Designing a minibinder against adenosylcobinamide kinase

A phenylalanine on a loop is the most distinctive residue of this site on adenosylcobinamide kinase from Eubacteriales. It offers an aromatic ring to pack against and a backbone open to hydrogen bonds. The site also takes in a helix face and strands joined by a serine-glycine turn.

Target sequence: MILITGGSFQGKTEFAVMRFPERERIVHFEEQVRDWIREGLDPICQTERLVKEHPDSVVVIDEIGSGIVPMNQEERIWREAVGRAGCKIAESAVEVYRVMSGIGIRIK

Starting minibinder, 74 residues: HLSEEQRENIYNNAMMAMPVVKELVKEQGAGVFSKQELKLTLKQVKKDQKLLGMEKDKDFKDFIKYIEELIALQ

In silico complex, binder last:
Amino acid sequence: MILITGGSFQGKTEFAVMRFPERERIVHFEEQVRDWIREGLDPICQTERLVKEHPDSVVVIDEIGSGIVPMNQEERIWREAVGRAGCKIAESAVEVYRVMSGIGIRIK
Amino acid sequence: HLSEEQRENIYNNAMMAMPVVKELVKEQGAGVFSKQELKLTLKQVKKDQKLLGMEKDKDFKDFIKYIEELIALQ
């Protein structure tokens, strides 16, 4: 499993395609976490299933913000869940990249 | 339509990327980045510049020029 993370609009998906062209890509994982929450599912449980079922995939996650702007409770729950799910994927990943303006920096 | 916070985050990430590229080139040489990686970065930085309306911004211009110079060295 490969994890690719970074801020929105940083070119993460293009980096994934360039570096790992033959791997299955799971893009916008932060939105998958949101969908699981809306469905009443445990995002951490679902993440563990995904890691088990897709061990050779590239997962792309937005680092959803640490901005000063106040957020509602739903957004806080979602942001926390994305962070926890991302950590779970990172534990299983053999490589982790952070992308800034199209530059992929290996951090694991 | 981007929020002010989203615009600031895009700008800050672009401005942080420039010293990171320069430091890695200084430490490991221009070969640390492939030509393909540099082209991806150039495309992204130009996209960010346009998205933010910063076509005349000196820092964006300097970063673009620097990446173009690195590509030419490959």
């Amino acid at each position: 499993m490969i994890l690719i993370t970074g801020g929105s609009f940083q070119g993460k998906t293009e980096f994934a395609v360039m570096r790992f062209p033959e791997r299955e890509r799971i893009v916008h994982f932060e939105e998958q976490v949101r969908d699981w929450i809306r469905e009443g599912l445990d995002p951490i449980c679902q993440t563990e299933r995904l890691v088990k079922e897709h061990p050779d995939s590239v997962v792309v996650i937005d680092e959803i913000g640490s901005g000063i702007v106040p957020m509602n409770q739903e957004e806080r729950i979602w942001r926390e869940a994305v962070g926890r799910a991302g950590c779970k994927i990172a534990e299983s990943a053999v490589e982790v990249y952070r992308v800034m303006s199209g530059i992929g920096i290996r951090i694991k | 339509h981007l929020s002010e916070e989203q615009r600031e985050n895009i700008y800050n990430n672009a401005m942080m990327a420039m010293p990171v590229v320069k430091e890695l080139v200084k430490e490991q040489g221009a070969g640390v980045f492939s030509k393909q990686e540099l082209k991806l970065t150039l495309k992204q930085v130009k996209k960010d510049q346009k998205l933010l309306g910063m076509e005349k911004d000196k820092d964006f211009k300097d970063f673009i020029k620097y990446i173009e110079e690195l590509i030419a060295l490959q």

All structures and changes in binding described here are computed predictions, with nothing measured. Each step alters the baseline, meaning the best design so far, and substitutions are always in the binder.

Step 1 changes alanine 14 to leucine and glutamate 37 to isoleucine, and the design ranks worse. Ala14, in the first helix, grazes target Ser101, while Glu37, in the second, lies against target Met18 and forms a salt bridge with Arg19. Isoleucine cannot keep that bridge, but the variant has no reliably modelled pose, so the cause stays open.

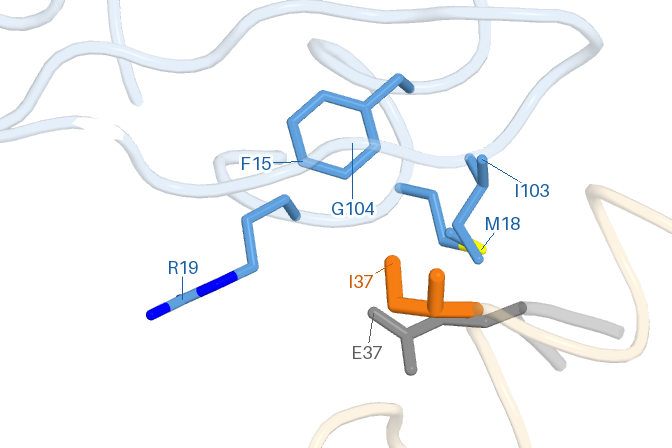
Glutamate 37 to isoleucine, with the old side chain gray, the new one orange and target residues, including Met18 and Arg19, blue. In every panel, a dashed line is a polar contact in that particular model; a bond that most other predictions lack is treated as absent in the text.

Step 2, leucine 24 to arginine with aspartate 48 to asparagine, ranks far better, and both enter the baseline. Arg24 makes only light contact with target Gly104 and Ile105. Asp48 merely brushes target Phe9 and Ser101, whereas Asn48 hydrogen-bonds to the Phe9 backbone. A neutral amide can donate a hydrogen bond and is easier to bury than a carboxylate, which may explain the gain. Binder Thr41 also picks up a bond to the target's Ser101 backbone.

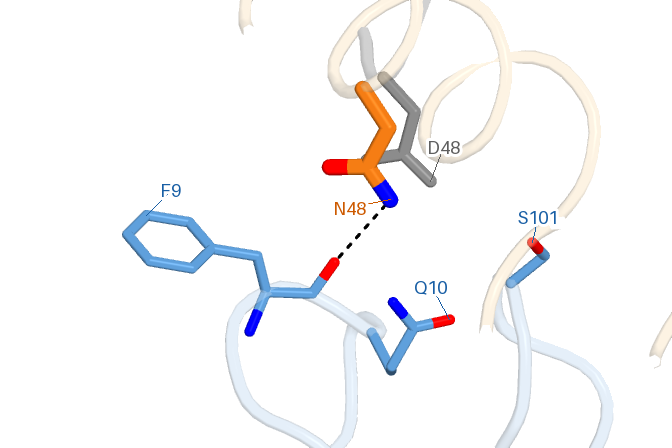
Aspartate 48 to asparagine beside target Phe9, Gln10 and Ser101.

In step 3, glutamate 37 to glycine and leucine 40 to proline give what is expected to be a weaker binder. Leu40 rests against target Glu14, Phe15, Met18 and Gly102. Pro40 keeps only Glu14 and Met18, and Gly37 nearly lets go of Met18. Both new residues also tend to destabilize helices.

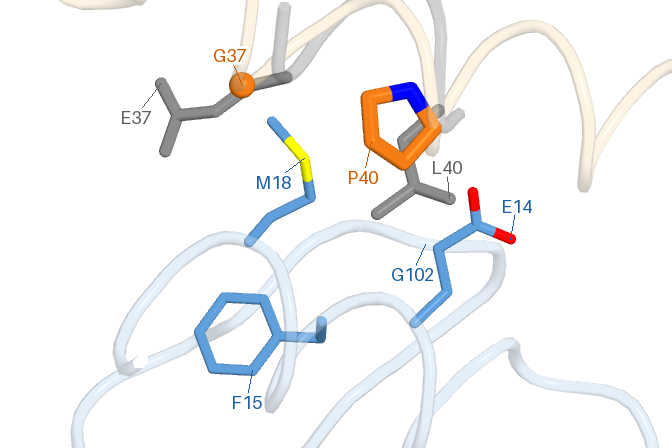
Leucine 40 to proline and glutamate 37 to glycine near target Glu14, Phe15 and Met18.

Step 4 takes asparagine 13 to glutamate and glutamine 44 to asparagine. The pair ranks better and is carried forward. Glu13 keeps the contact with target Gln10, reaches Met100 and forms a salt bridge with Arg98. The shorter Asn44 gives up target Gly11 but preserves the hydrogen bond to the Phe9 backbone. The new charge pair plausibly helps, though neither substitution is tested alone.

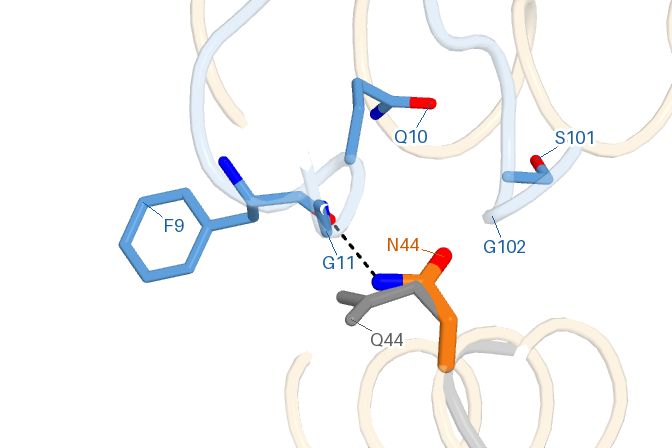
Glutamine 44 to asparagine among target Phe9, Gln10 and Ser101.

With leucine 2 to glutamine and glutamate 13 to lysine, step 5 ranks far worse. Gln2, in the binder's opening loop, still meets target Phe9, but is a more polar partner for the ring. Lys13 loses target Met100 and, despite finding a salt bridge with Glu63, puts a positive charge next to Arg98. Repulsion there is a likely cost.

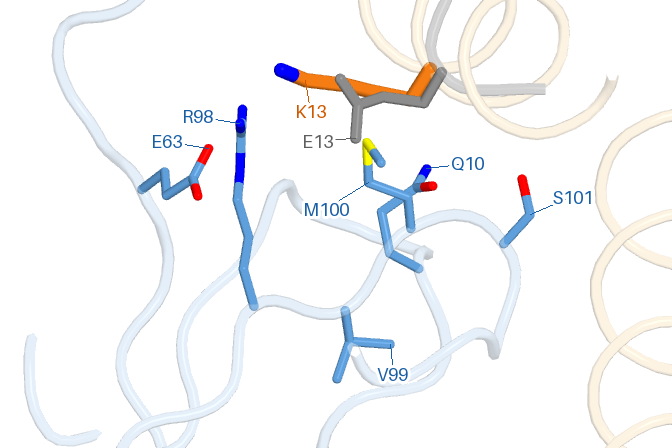
Glutamate 13 to lysine with target Gln10, Glu63 and Arg98.

Step 6 combines glutamate 13 to isoleucine with alanine 17 to phenylalanine, and a much weaker binder is expected. Isoleucine cannot pair with target Arg98, and a ring may not fit where Ala17 meets target Met100. Both ideas rest on the old contacts, since the variant cannot be placed with confidence.

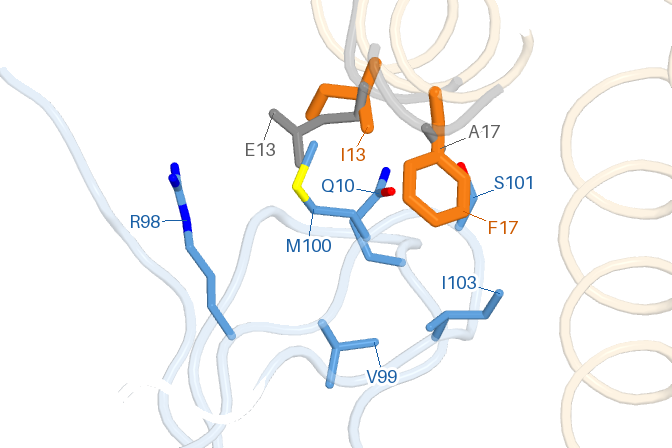
Glutamate 13 to isoleucine and alanine 17 to phenylalanine near target Arg98, Met100 and Ile103.

Step 7, glutamate 5 to aspartate and arginine 24 to methionine, ranks about the same, so the baseline stays. Unlike Glu5, Asp5 settles against the target loop of Gly67, Ile68 and Val69, while Met24 drops the arginine's faint contacts. That Arg24 seems dispensable points toward Asn48 as the main contributor in step 2.

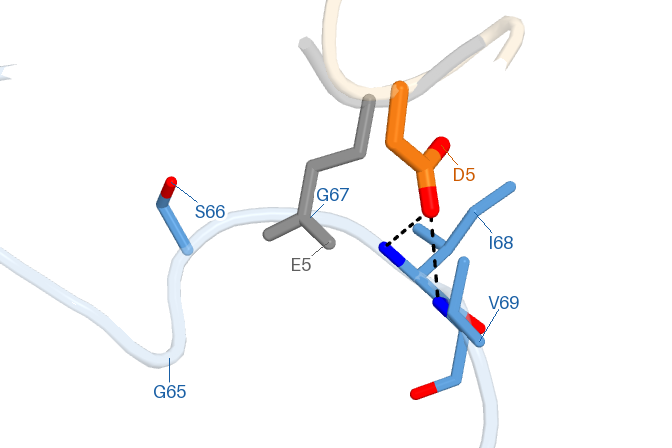
Glutamate 5 to aspartate beside target Gly67, Ile68 and Val69.

Asparagine 9 to glutamate and arginine 24 to lysine, in step 8, leave the ranking essentially unchanged and are not kept. Asn9 only skims target Gly7, and neither new side chain holds a lasting contact. Both positions appear peripheral.

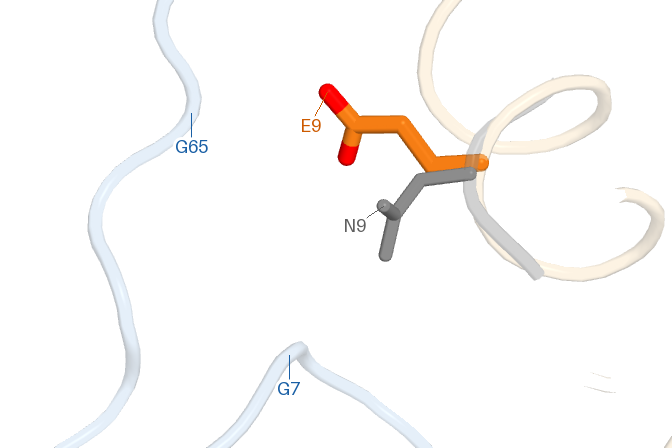
Asparagine 9 to glutamate near target Gly7 and Gly65.

Step 9 changes glutamate 5 to leucine and methionine 16 to alanine. It ranks about level with the baseline, which stands. Leu5 just reaches target Ile68, and position 16 grazes target Met100 with either side chain, so the methionine's bulk probably adds little.

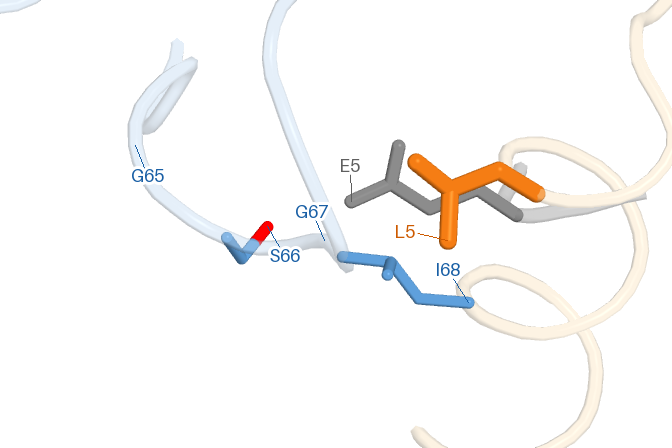
Glutamate 5 to leucine beside target Gly67 and Ile68.

In step 10, arginine 24 to tyrosine with leucine 40 to tyrosine ranks far worse. Tyr24 gains packing against target Ile105. Tyr40 hydrogen-bonds to the target's Gly11 backbone but abandons Phe15 and Met18. The new contacts apparently do not repay the loss of leucine's nonpolar fit against the target helix.

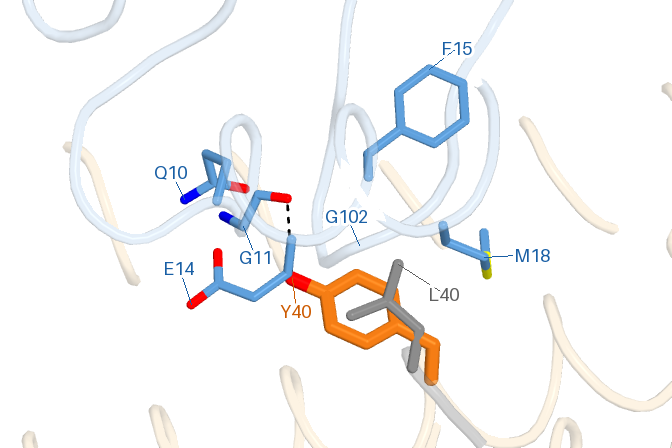
Leucine 40 to tyrosine with target Gly11, Glu14, Phe15 and Met18.

Step 11 pairs glutamine 36 to isoleucine with leucine 40 to tryptophan, and the result is expected to be a far weaker binder. Ile36 touches target Met18 just as the glutamine does. Trp40 retains only target Glu14, losing Phe15 and Met18, which suggests that this spot needs the right shape as well as hydrophobicity.

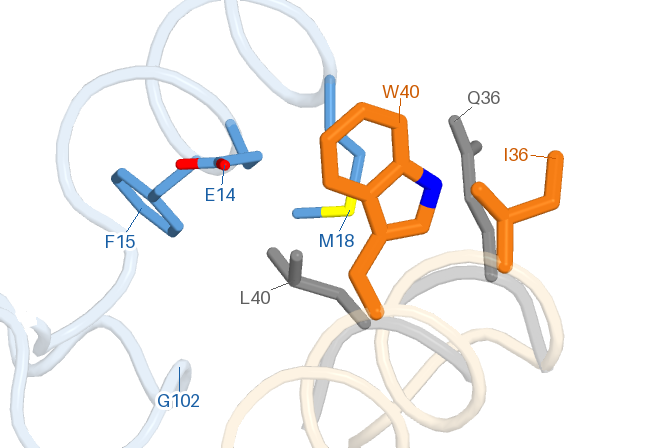
Leucine 40 to tryptophan and glutamine 36 to isoleucine facing target Glu14, Phe15 and Met18.

Step 12 makes two substitutions, glutamate 13 to tyrosine and leucine 40 to asparagine, and ranks much worse. Tyr13 lies against target Gly7, Gln10 and Met100 and hydrogen-bonds to Glu63, but the bridge to Arg98 is gone. The polar Asn40 keeps only a trace of contact with target Met18. Either loss could account for the drop.

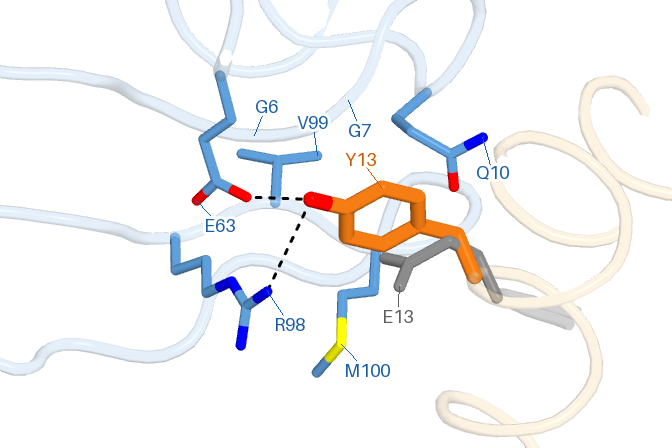
Glutamate 13 to tyrosine among target Gln10, Glu63, Arg98 and Met100.

For step 13, arginine 24 to lysine and glutamine 36 to lysine, predicted binding hardly moves and the baseline is retained. Lys24 has no stable partner, and Lys36 maintains the contact with target Met18. Glutamine, isoleucine and lysine all make that contact, presumably through their aliphatic carbons.

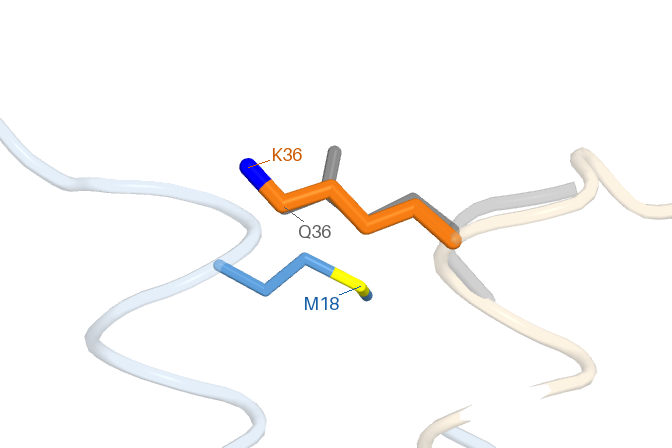
Glutamine 36 to lysine beside target Met18.

Step 14 changes leucine 2 to asparagine and glutamine 6 to arginine, and ranks worse. Leu2 covers target Phe9, while Asn2 loses touch with the target. Arg6 moves onto the ring, a contact Gln6 lacks, but seems an inadequate replacement for the nonpolar leucine.

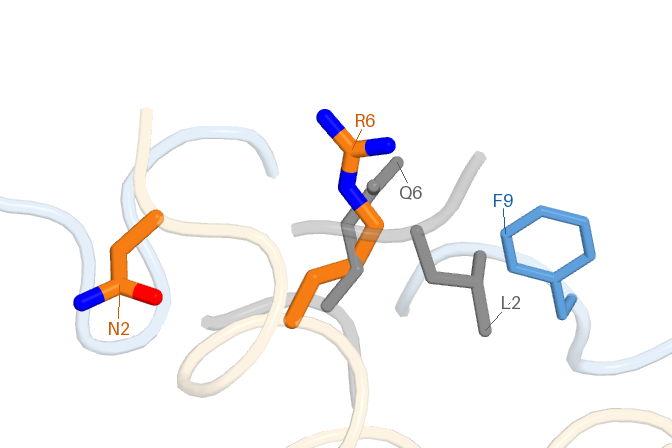
Leucine 2 to asparagine and glutamine 6 to arginine around target Phe9, with the old binder laid onto the new pose.

Glutamate 13 to aspartate and alanine 14 to serine make up step 15, which ranks about the same and is not adopted. The shorter Asp13 keeps target Gln10 but loses Met100 and the Arg98 salt bridge. Ser14 retains a backbone hydrogen bond to target Ser101 and adds a bond to Gln10. The bridge is therefore not essential here, perhaps because Ser14 and renewed packing on target Ile103 and Ile105 compensate.

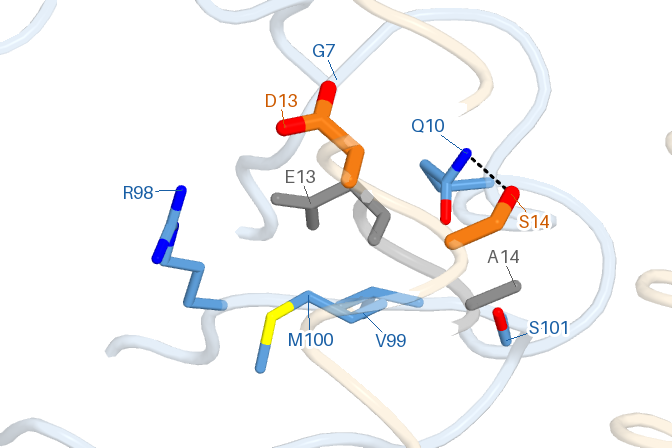
Glutamate 13 to aspartate and alanine 14 to serine near target Gln10, Arg98 and Ser101.

Step 16, glutamate 5 to serine with alanine 17 to leucine, is expected to give a much weaker binder. Ser5 only brushes target Gly67. Leu17 extends beyond target Met100 to Ser101 and Ile103, but binder Val21 loses Ile103 and binder Glu13 loses Met100. Since position 5 tolerates aspartate and leucine, crowding at 17 is the likelier explanation.

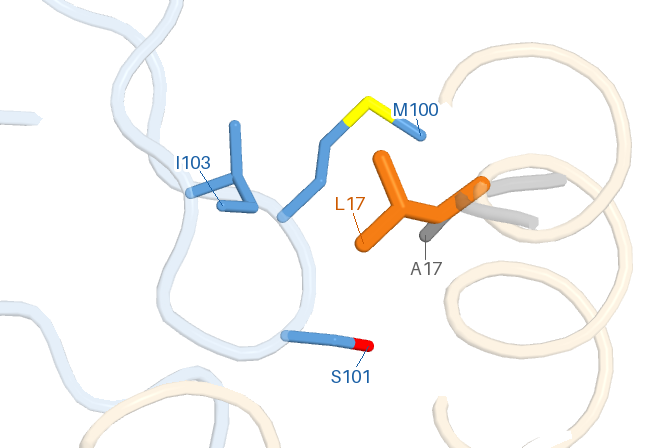
Alanine 17 to leucine against target Met100, Ser101 and Ile103.

Step 17 brings together glutamate 13 to lysine and glutamine 36 to lysine, and ranks far worse. Both positions keep their packing, but Lys13 replaces the salt bridge to target Arg98 with a like charge. Lys36 appears harmless in step 13, so the charge reversal at position 13 is probably responsible.

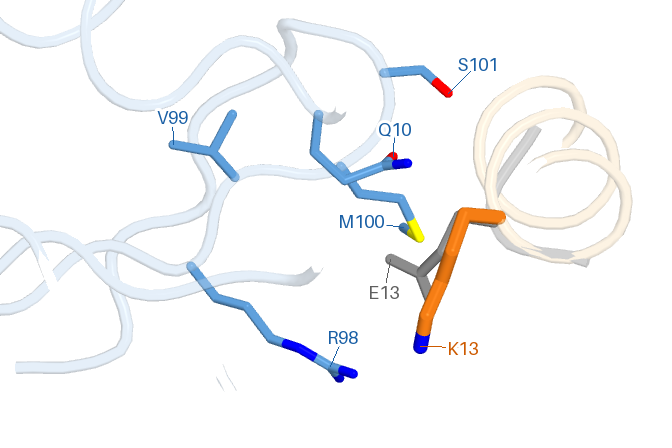
Glutamate 13 to lysine beside target Gln10, Arg98 and Met100.

In step 18, methionine 15 to lysine and threonine 41 to serine are expected to make a stronger binder, and both join the baseline. Position 15 has no lasting target contact before or after. Thr41 leans on target Ile103, and Ser41 keeps this while adding Gly102 and a hydrogen bond to the Ser101 backbone. Threonine makes that bond in some models too, so losing its methyl group may simply ease the approach to the turn. Binder Val20, Phe33 and Glu37 also gain packing on the target strand.

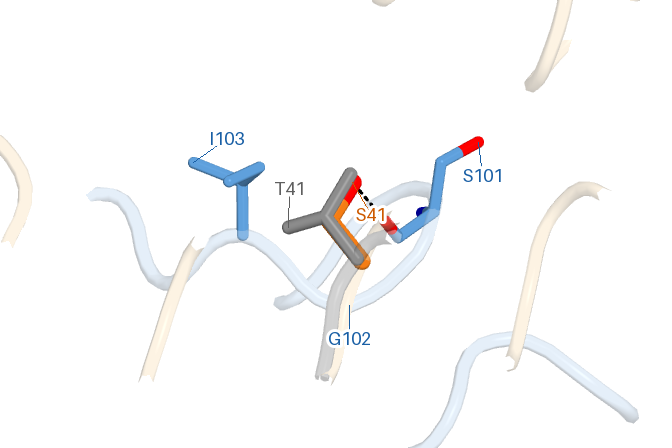
Threonine 41 to serine at target Ser101, Gly102 and Ile103.

Step 19 takes glutamate 5 to arginine and asparagine 48 to glutamate, and the design ranks far worse. In this baseline Glu5 hydrogen-bonds to the backbone of target Gly67, a residue Arg5 scarcely reaches. Glu48 bonds to target Gln10 and Ser101 but gives up the Phe9 backbone, and binder Phe63 leaves Ser101. As in step 2, an amide seems to suit position 48 better than an acid, though Arg5 may share the blame.

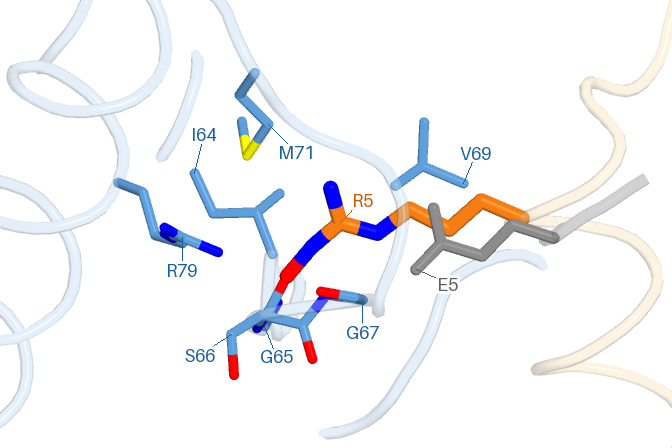
Glutamate 5 to arginine near target Ser66, Gly67 and Val69.

The best design is the one from step 18, which ranks far better than the start and has a confidently predicted interface. It carries asparagine 13 to glutamate, methionine 15 to lysine, leucine 24 to arginine, threonine 41 to serine, glutamine 44 to asparagine and aspartate 48 to asparagine.

Final sequence: HLSEEQRENIYNEAKMAMPVVKERVKEQGAGVFSKQELKLSLKNVKKNQKLLGMEKDKDFKDFIKYIEELIALQ

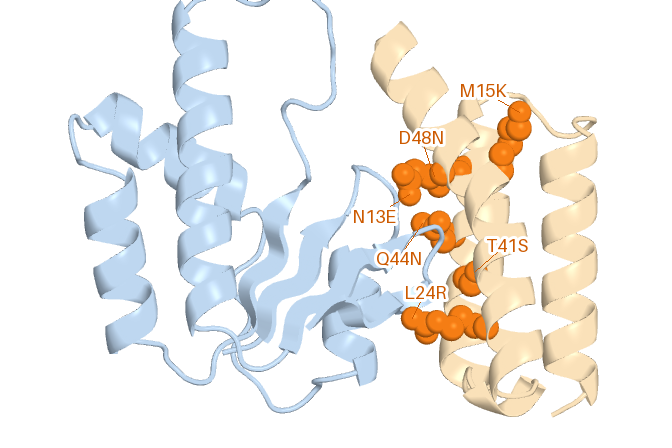
The final complex, with the target pale blue, the binder pale orange and side chains that differ from the start as orange spheres.

For this target, the predictions favor short, neutral polar side chains that reach its backbone: binder Asn44 and Asn48 at target Phe9, and binder Ser41 at target Ser101. Around these bonds they favor well-fitted nonpolar packing, with binder Leu2, Ile10 and Leu51 on target Phe9, binder Leu40 against the target helix, and binder Ala17, Val20, Val21 and Phe33 along target Met100, Ile103 and Ile105. An acidic residue suits binder position 13, opposite target Arg98. Binder positions 5, 9, 16, 24 and 36 accept at least some substitutions with little effect.

Because the substitutions come in pairs, preferences at single positions remain inferences. The predictions argue most consistently against a positive charge at binder position 13 and against aromatic, polar or helix-breaking replacements for Leu40. With less evidence, they also disfavor bulk at 17, an acid at 48 and a polar residue at 2.